Nanobody mutations at the strand and helix face of a bacterial ThiS protein

The target is the thiamine biosynthesis protein ThiS from a Poribacteria bacterium, a small sulfur carrier, and the binder is a nanobody. The site is chemically mixed. One strand, K24 to S29, offers charged and polar side chains around a single greasy one, I28. Beside it, the end of a helix (Q36, G39, S40, L41) runs into a loop of G42, F43 and D44. Glycines and a serine give a side chain little to grip, so a binder must combine hydrogen bonds to polar and backbone groups with packing on scattered nonpolar patches. Structures and binding changes alike were calculated by a model that scores predicted interfaces; nothing was measured. Residues are numbered sequentially along each chain.

Target sequence: MLDSLNHKVILVKKKNITISINGKKQEISGNIDLLQLIGSLGFDPTKPGVAVAVNCEVVPQKMWSETRINPDSEIEIIHAVQGG

Starting nanobody sequence: EVQLVESGGGLVEAGGSLRLSCVASGLNLNNLIMAWFRQVPGQEREFVSHIRWSDGSTYYADSVKGRFTISRDNAKNAMYLQMNELKPDDTAVYYCAAINSLVVDPTDPNNVNFWGQGTQVTVSS

In silico complex, binder last:
Amino acid sequence: MLDSLNHKVILVKKKNITISINGKKQEISGNIDLLQLIGSLGFDPTKPGVAVAVNCEVVPQKMWSETRINPDSEIEIIHAVQGG
Amino acid sequence: EVQLVESGGGLVEAGGSLRLSCVASGLNLNNLIMAWFRQVPGQEREFVSHIRWSDGSTYYADSVKGRFTISRDNAKNAMYLQMNELKPDDTAVYYCAAINSLVVDPTDPNNVNFWGQGTQVTVSS
Repeated sequence: MLDSLNHKVILVKKKNITISINGKKQEISGNIDLLQLIGSLGFDPTKPGVAVAVNCEVVPQKMWSETRINPDSEIEIIHAVQGG
Repeated sequence: EVQLVESGGGLVEAGGSLRLSCVASGLNLNNLIMAWFRQVPGQEREFVSHIRWSDGSTYYADSVKGRFTISRDNAKNAMYLQMNELKPDDTAVYYCAAINSLVVDPTDPNNVNFWGQGTQVTVSS
């Protein structure tokens, strides 16, 4: 083989990326979406009271699973959202 | 609101034991790595132990292995550090820490996402 397909070689499912969470840079593993990231920080995505912005744009909770986290993303997480 | 509240610190003679507690609120711990760090004035915070909440796996700094045991209680949203055979070198402020489970190195204090206020442990000889 021949390498037999080194092209599919590395479906690198977890590549380390650096992101900023509430102003703190962290290197994290994985190719992840916002829902996974929010859950990894201990927030319950099924409960109200968490607002999230990515690169200064608020992302509604229902879109978190569809929002990919790219290297150098700036994530702001606010617990205890206040109603108007 | 996220809060980590430590308790259980105090003054104890060398060879004695203490049990630290950390109660978390505002967080679902199941997806976190919870940890204890400690700090002596003038030094950086030093990793002591961590526990991955989802599976209970634990890790210890070499200086505390065999003497300290980290554990969890899911029902109380609480983490504990049982400290046995205490030595004067264990004197420090002990901090509860919550770390996102995706971080590459959870022993680095710069990777901690949430800190508690700390509880003083003083071991006299």

In the starting design, the first CDR lay over the target's G39 to G42, while the third ran along the strand, its backbone bonded to E27 and S29. The first design carried one mutation, N to D at position 110 in CDR3, where the asparagine made only slight contact with the target's K24 and K25. It was predicted to bind about as well as the incumbent, which was kept. The aspartate touched the same lysines just as lightly. A negative charge near two positive ones might be expected to help, but the contact was probably too slight to matter.

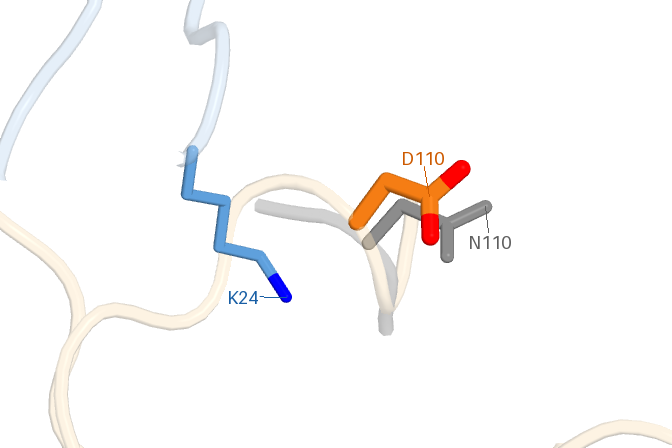
Close-up of N to D at position 110 near the target's K24, with the old side chain gray, the new one orange and the target's residues blue. Here and below, any dashes link polar atoms that lie close in one sampled model; some don't hold up in repeat predictions, and the text doesn't count them.

The next design combined L to I at position 27, N to R at position 31 and N to R at position 113. L27 packed on the target's G42; N31 hydrogen-bonded to the backbone of G39 and packed on G39 and S40; N113 hydrogen-bonded to Q26 and packed on L41. The triple mutant was expected to be a weaker binder, and the incumbent stayed. Its complex could not be modelled reliably, so no new contacts can be described. One possible reason is that two long, charged arginines replaced smaller, neutral asparagines in close contact with the target.

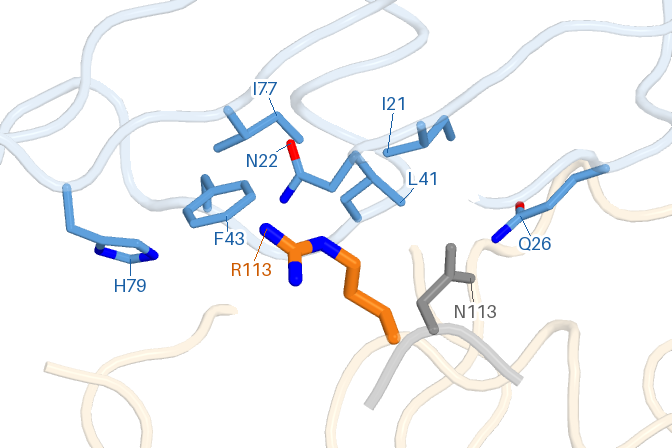
Close-up of N to R at position 113, with the target's Q26, L41 and neighboring residues.

Another design changed N to L at position 31, S to T at position 101 and N to Y at position 111. N31 made the contacts just described, and S101 and N111 used their backbones to bond with the target's S40 and Q26. This design underperformed the incumbent in silico and was dropped. Again the model gave no dependable arrangement. Leucine's side chain cannot hydrogen-bond to G39 as asparagine's did, which may have contributed, but the three mutations were not separated.

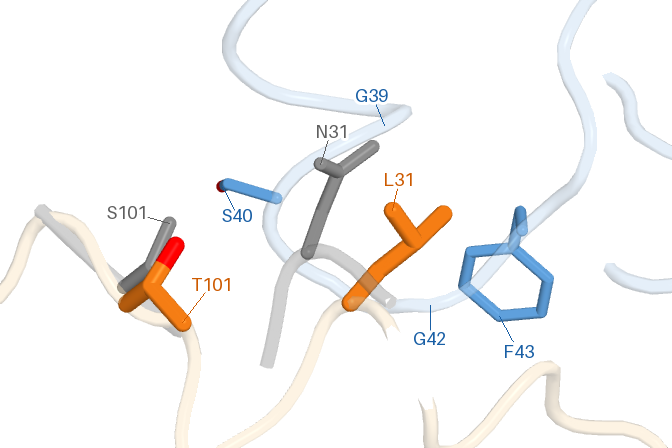
Close-up of N to L at position 31 and S to T at position 101, with the target's G39, S40, G42 and F43.

Three CDR3 mutations followed: N to L at position 100, V to H at position 104 and N to T at position 113. N100 hydrogen-bonded to the target's Q26 and packed on S40 and L41. V104 packed on N16, E27 and I28 and paired with E27 through its backbone, and N113 also bonded to Q26. The combination was a poorer predicted binder, leaving the incumbent in place. The contacts of the mutant remain uncertain. Leucine at 100 cannot hydrogen-bond to Q26 through its side chain, a plausible part of the loss.

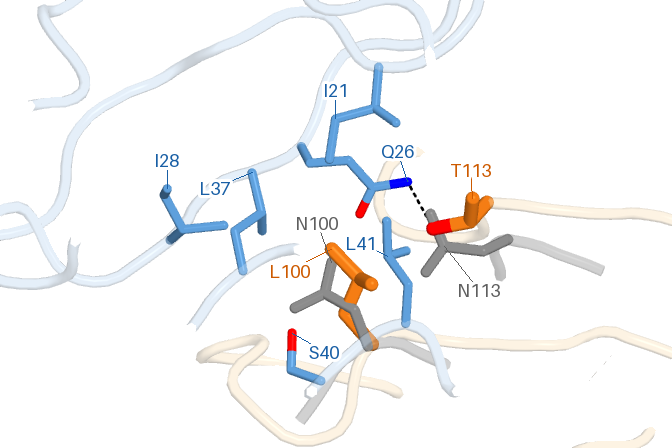
Close-up of N to L at position 100 and N to T at position 113, with the target's Q26, S40, L41 and neighboring residues.

The following design joined G to E at position 26, N to Q at position 31 and L to Y at position 102. G26 lay lightly against the target's G42 and F43, and N31 held G39 and S40. L102 packed on I28, I32, L37 and S40, with a backbone pairing to S29. This design was predicted to bind better and became the incumbent. Y102 kept the pairing to S29 and now packed on I32, Q36 and S40. Q31 still packed on G39 and S40 but lost the hydrogen bond to G39, and S101 lost its bond to S40. The tyrosine, both aromatic and polar, may suit this mixed patch, though the gain cannot be assigned to any one mutation.

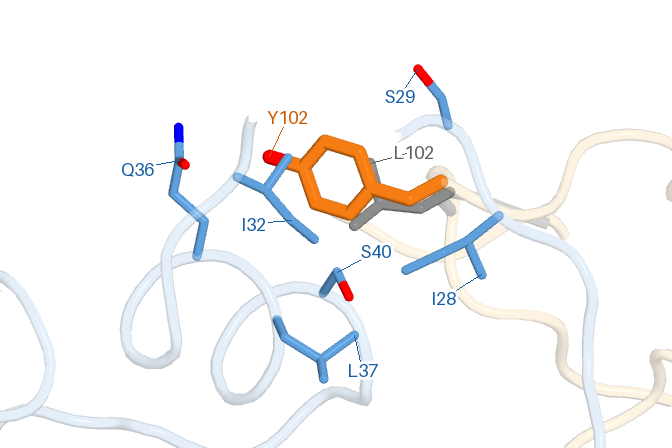
Close-up of L to Y at position 102, with the target's S29, I32, Q36, S40 and neighboring residues.

On that background, N to L at position 28 was tried alone. N28 sat in CDR1 and paired with the target's G42 through its backbone. The mutation was expected to enhance affinity, and L28 was carried forward. The backbone pairing survived, and the leucine added packing on D44. The likely reason is that a larger, less polar side chain gained contact at no cost to a bond that never depended on it.

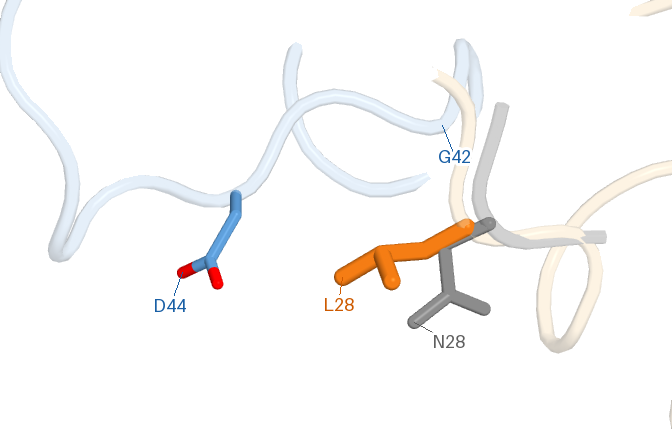
Close-up of N to L at position 28, with the target's G42 and D44.

The next design had L to I at position 27, L to F at position 28 and F to Y at position 114. L27 packed on the target's G42, L28 on D44, and F114 on F43. Together these mutations were expected to reduce affinity, so the incumbent was retained. F28 packed on G42 instead of D44. Y114 formed a hydrogen bond to the backbone of L41 but no longer packed on F43, and V2 lost F43 as well. L32 gained packing on S40. Lost nonpolar contact with F43 is a reasonable explanation, though not an isolated one.

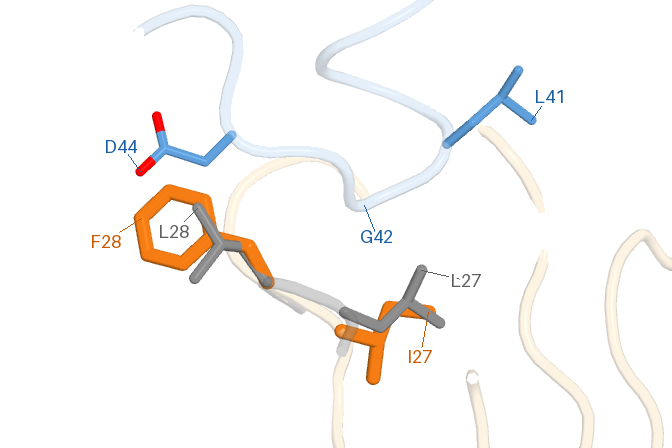
Close-up of L to I at position 27 and L to F at position 28, with the target's L41, G42 and D44.

Next came L to M at position 32, N to D at position 110 and F to H at position 114. L32 packed on the target's L41 and G42, N110 made slight contact with K25 and Q26, and F114 packed on F43. The design matched the incumbent in silico and did not replace it. M32 reached S40 as well as L41 and G42. H114 bonded to the backbone of L41, while both F114's and V2's packing on F43 disappeared. Gains and losses may have balanced here.

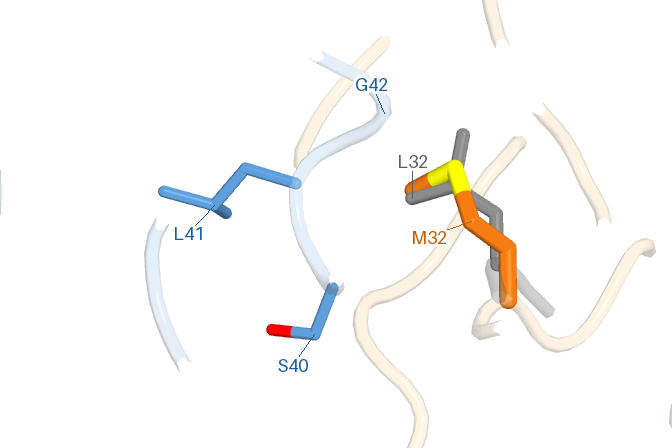
Close-up of L to M at position 32, with the target's S40, L41 and G42.

V to I at position 104 was then tested by itself. The valine packed on the target's N16, E27 and I28 and paired with E27 through its backbone. Predicted binding was essentially unchanged, and valine stayed. The isoleucine kept every contact and added packing on S29. One extra carbon is a small change, and its added contact apparently counted for little.

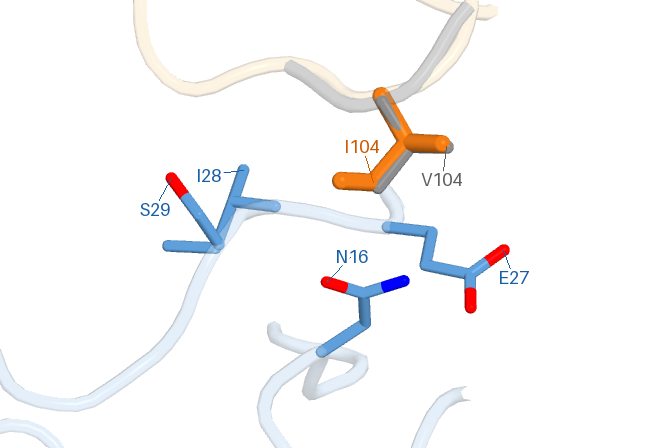
Close-up of V to I at position 104, with the target's N16, E27, I28 and S29.

N to D at position 110 was repeated alone on the improved background, where the asparagine only grazed the target's K25 and Q26. Once more it made no clear difference, and the incumbent stood. D110 lightly touched K24, K25 and Q26. As before, the added charge probably had too little contact to count.

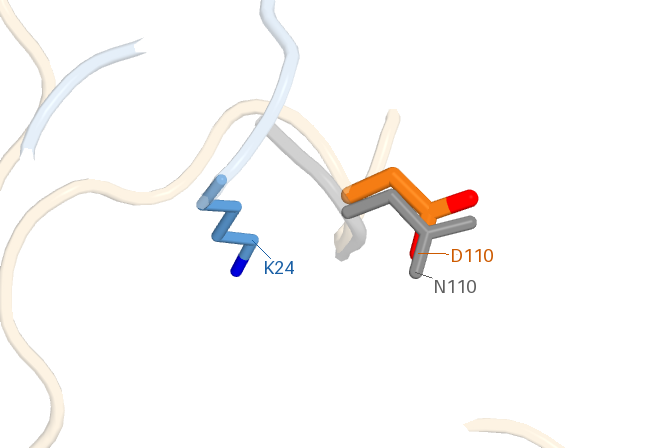
Close-up of N to D at position 110 on the improved background, near the target's K24.

F to H at position 114 was also examined alone, replacing the phenylalanine that packed on the target's F43. It was a poorer predicted binder and was not kept. H114 hydrogen-bonded to the backbone of L41, but F43 lost its packing from both 114 and V2. The polar histidine's new bond seemingly did not repay that loss. Because the earlier triple mutant with H114 held level and D110 was neutral alone, M32 may have compensated there.

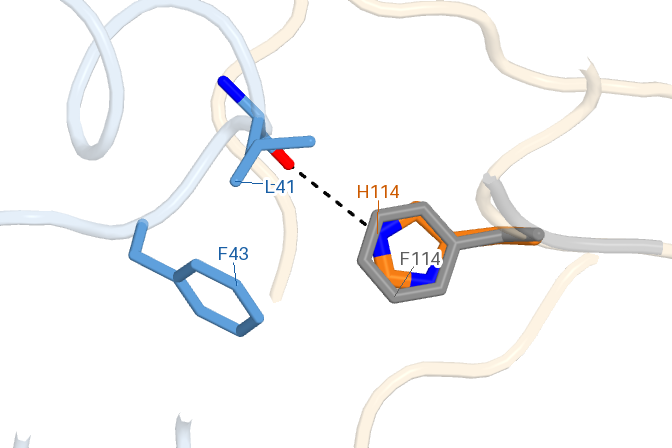
Close-up of F to H at position 114, with the target's L41 and F43.

Another design combined L to I at position 27, N to D at position 110 and F to G at position 114, affecting packing on the target's G42 and F43 and the light contact at 110. It was predicted to bind far worse, and the incumbent remained. No trustworthy placement was obtained. Since D110 alone was neutral, suspicion falls on the other two mutations or their combination; glycine has no side chain with which to cover F43.

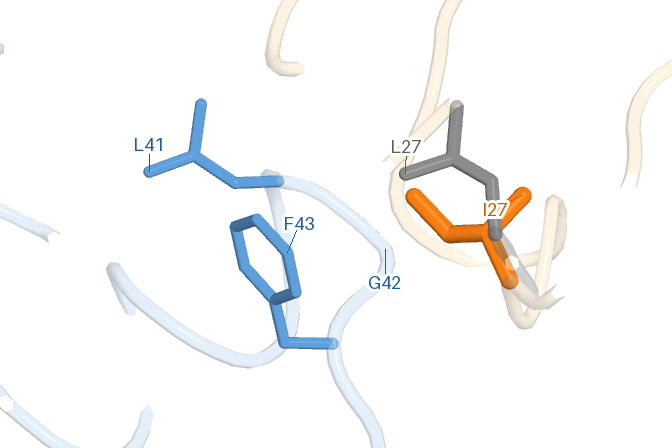
L to I at position 27, with the variant laid onto the earlier design's pose near the target's L41, G42 and F43.

A further design made Y to R at position 102, V to A at position 104 and F to E at position 114. Y102 packed on the target's I32, Q36 and S40, V104 on N16, E27 and I28, and F114 on F43. The design fell far behind the incumbent in silico and was rejected. Its interface could not be resolved. Charged side chains replaced two aromatic ones that packed on the target, which probably hurt, but the share of each mutation is unknown.

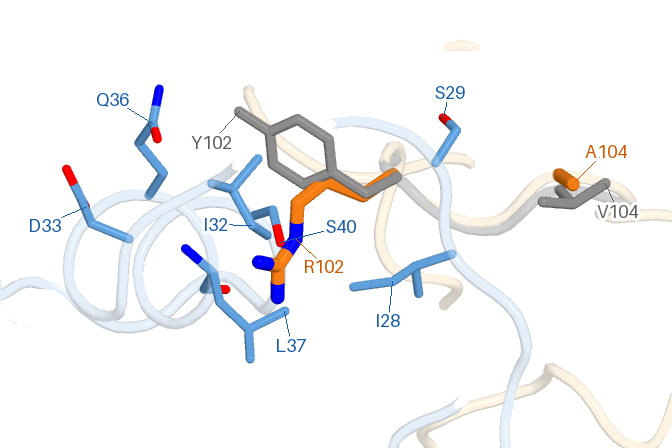
Y to R at position 102 and V to A at position 104, with the variant laid onto the earlier design's pose near the target's I28, S29, I32, Q36 and S40.

S to I at position 101, Y to S at position 102 and V to H at position 112 came next. S101 touched the target's S40 lightly, Y102 made the contacts above, and V112 brushed K24 and Q26. This was expected to be a much weaker binder, and the incumbent was kept. The new contacts are unknown. Serine is too small to replace tyrosine's packing, a likely contributor among the three.

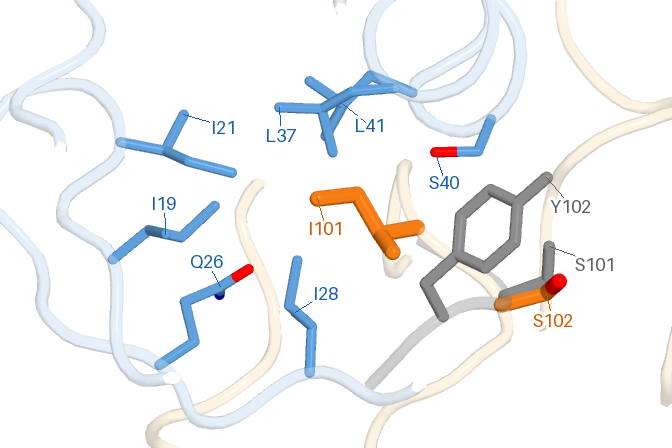
Y to S at position 102 and S to I at position 101, with the variant laid onto the earlier design's pose near the target's Q26, I28, L37, S40 and L41.

The next design carried L to F at position 32, N to V at position 100 and Y to E at position 102. L32 packed on the target's L41 and G42, N100 bonded to Q26, and Y102 packed on I32, Q36 and S40. Predicted affinity dropped sharply, and none of these mutations was carried forward. The mutant contacts could not be assigned. Valine's side chain cannot replace the hydrogen bond from N100, which may explain part of the drop.

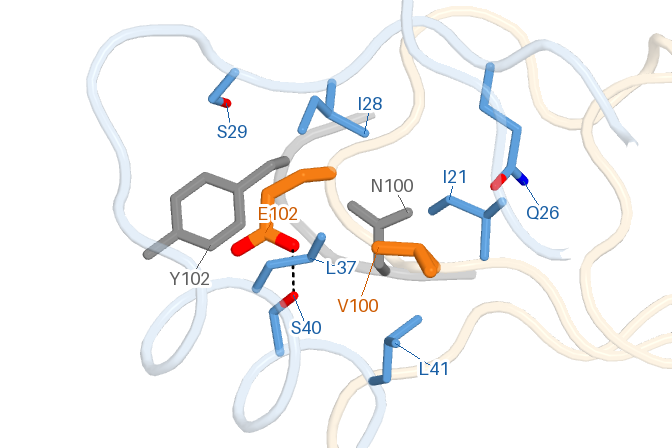
Close-up of Y to E at position 102 and N to V at position 100, with the target's Q26, S29, S40, L41 and neighboring residues.

A single mutation followed, V to W at position 103, where valine made slight contact with the target's Q26, E27 and I28. It was a far poorer predicted binder, so valine stayed. The altered interface was not modelled with confidence. Tryptophan is much larger than valine, and the strand may leave too little room for it.

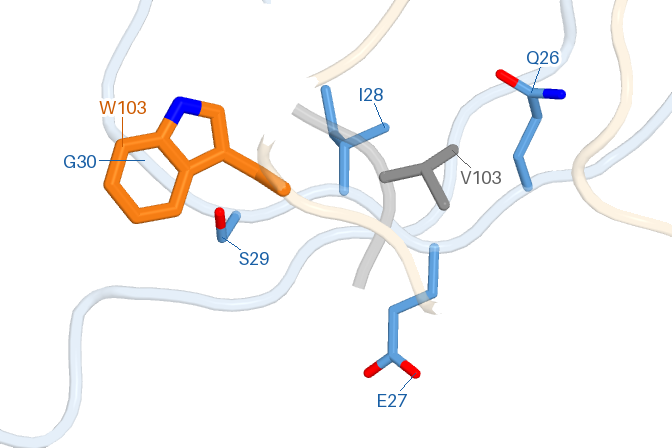
V to W at position 103, with the variant laid onto the earlier design's pose near the target's Q26, E27, I28, S29 and G30.

E to L at position 26 was tried alone; in this comparison, the glutamate packed on the target's H79. The leucine was predicted to bind worse, and E26 was retained. L26 only lightly touched G42 and H79. Losing a charged, polar side chain beside histidine may account for the result.

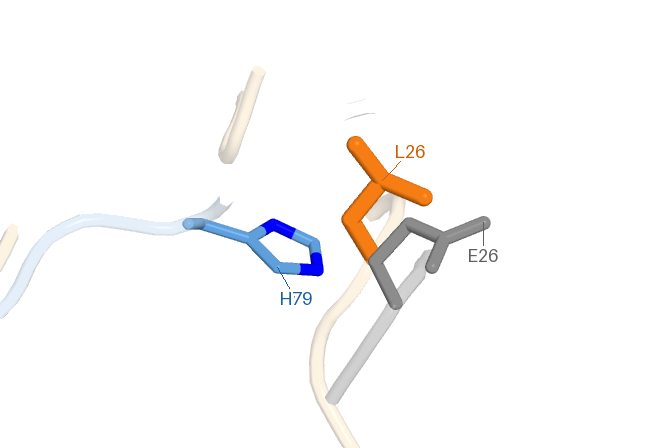
Close-up of E to L at position 26, with the target's H79.

Another design brought together L to M at position 32, N to S at position 100 and V to I at position 104. L32 packed on the target's L41 and G42, N100 bonded to Q26 and packed on S40 and L41, and V104 packed on N16, E27 and I28. It outperformed the incumbent in silico and took its place. M32 added S40 to its contacts and I104 added S29. S100 exchanged Q26 and L41 for a hydrogen bond and packing on S40, N110 gained a backbone bond to K24, and V2 lost F43. The small, polar serine may suit S40, but only I104 had been tested alone, without clear effect, so the source of the gain is unresolved.

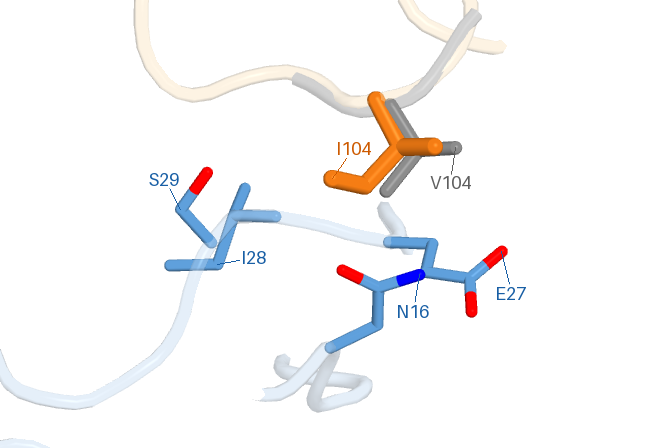
Close-up of V to I at position 104 in the combined design, with the target's N16, E27, I28 and S29.

The last design changed E to G at position 26, I to V at position 104 and N to L at position 113. E26 made slight contact with the target's G42, I104 packed on N16, E27, I28 and S29, and N113 bonded to Q26 and packed on L41. It was expected to bind less well, and the incumbent survived. V104 lost S29. L113 kept L41 but not the bond to Q26, and N111's backbone bond to Q26 also vanished. Leucine's nonpolar side chain could not hold Q26, a probable but unisolated cause.

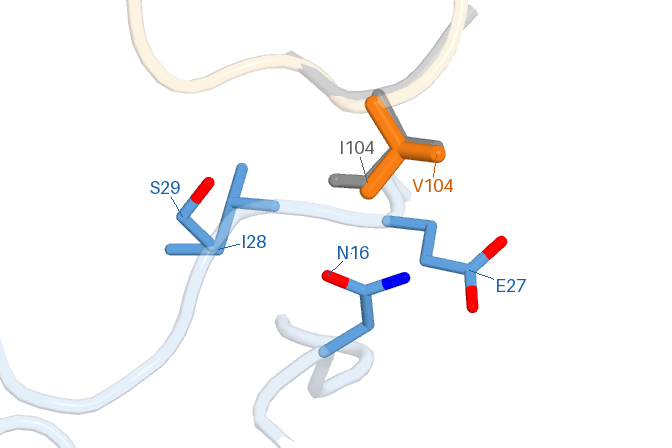
Close-up of I to V at position 104, with the target's N16, E27, I28 and S29.

The overall best was therefore the design with M32, S100 and I104 added to E26, L28, Q31 and Y102. It was predicted to bind far better than the starting nanobody.

Final nanobody sequence: EVQLVESGGGLVEAGGSLRLSCVASELLLNQMIMAWFRQVPGQEREFVSHIRWSDGSTYYADSVKGRFTISRDNAKNAMYLQMNELKPDDTAVYYCAAISSYVIDPTDPNNVNFWGQGTQVTVSS

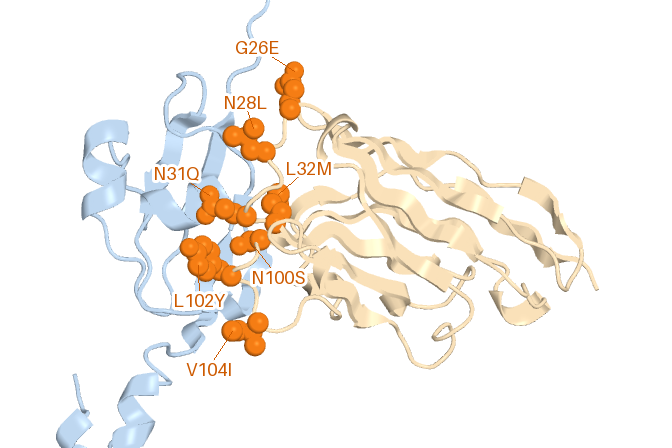
The whole final complex, with the target pale blue, the binder pale orange and the side chains that differ from the start shown as orange spheres.

For this target, the predictions favor a CDR3 whose backbone pairs with the strand at E27 and S29, while its side chains cover the adjoining helix. At position 104, a medium-sized nonpolar side chain fits: valine and isoleucine were nearly equivalent when compared directly. Tyrosine at 102 belonged to a successful combination, and arginine, serine and glutamate there all appeared in much weaker ones. Position 103 is best kept small, since tryptophan alone was strongly unfavorable.

At 114, phenylalanine packing on F43 is favored. Histidine alone weakened predicted binding, and tyrosine, glycine and glutamate each appeared in losing combinations. Asparagine at 113, able to bond with Q26, is the safer choice, as arginine, threonine and leucine all occurred in weaker designs. At 100, serine bonding to S40 was part of a gain, while leucine and valine accompanied losses; none was isolated.

In CDR1, the clearest lesson is leucine at 28, which packs on D44 while the backbone holds G42. Glutamate at 26 is preferred to leucine. Glutamine at 31 and methionine at 32 came with gains, but their own contributions remain uncertain. Leucine at 27 is the cautious choice, since isoleucine appeared only in losing combinations. Position 110 tolerates asparagine or aspartate. Overall, the predictions advise against large side chains against the strand, charge in place of the aromatic residues at 102 and 114, and nonpolar replacements where a side chain bonds to Q26.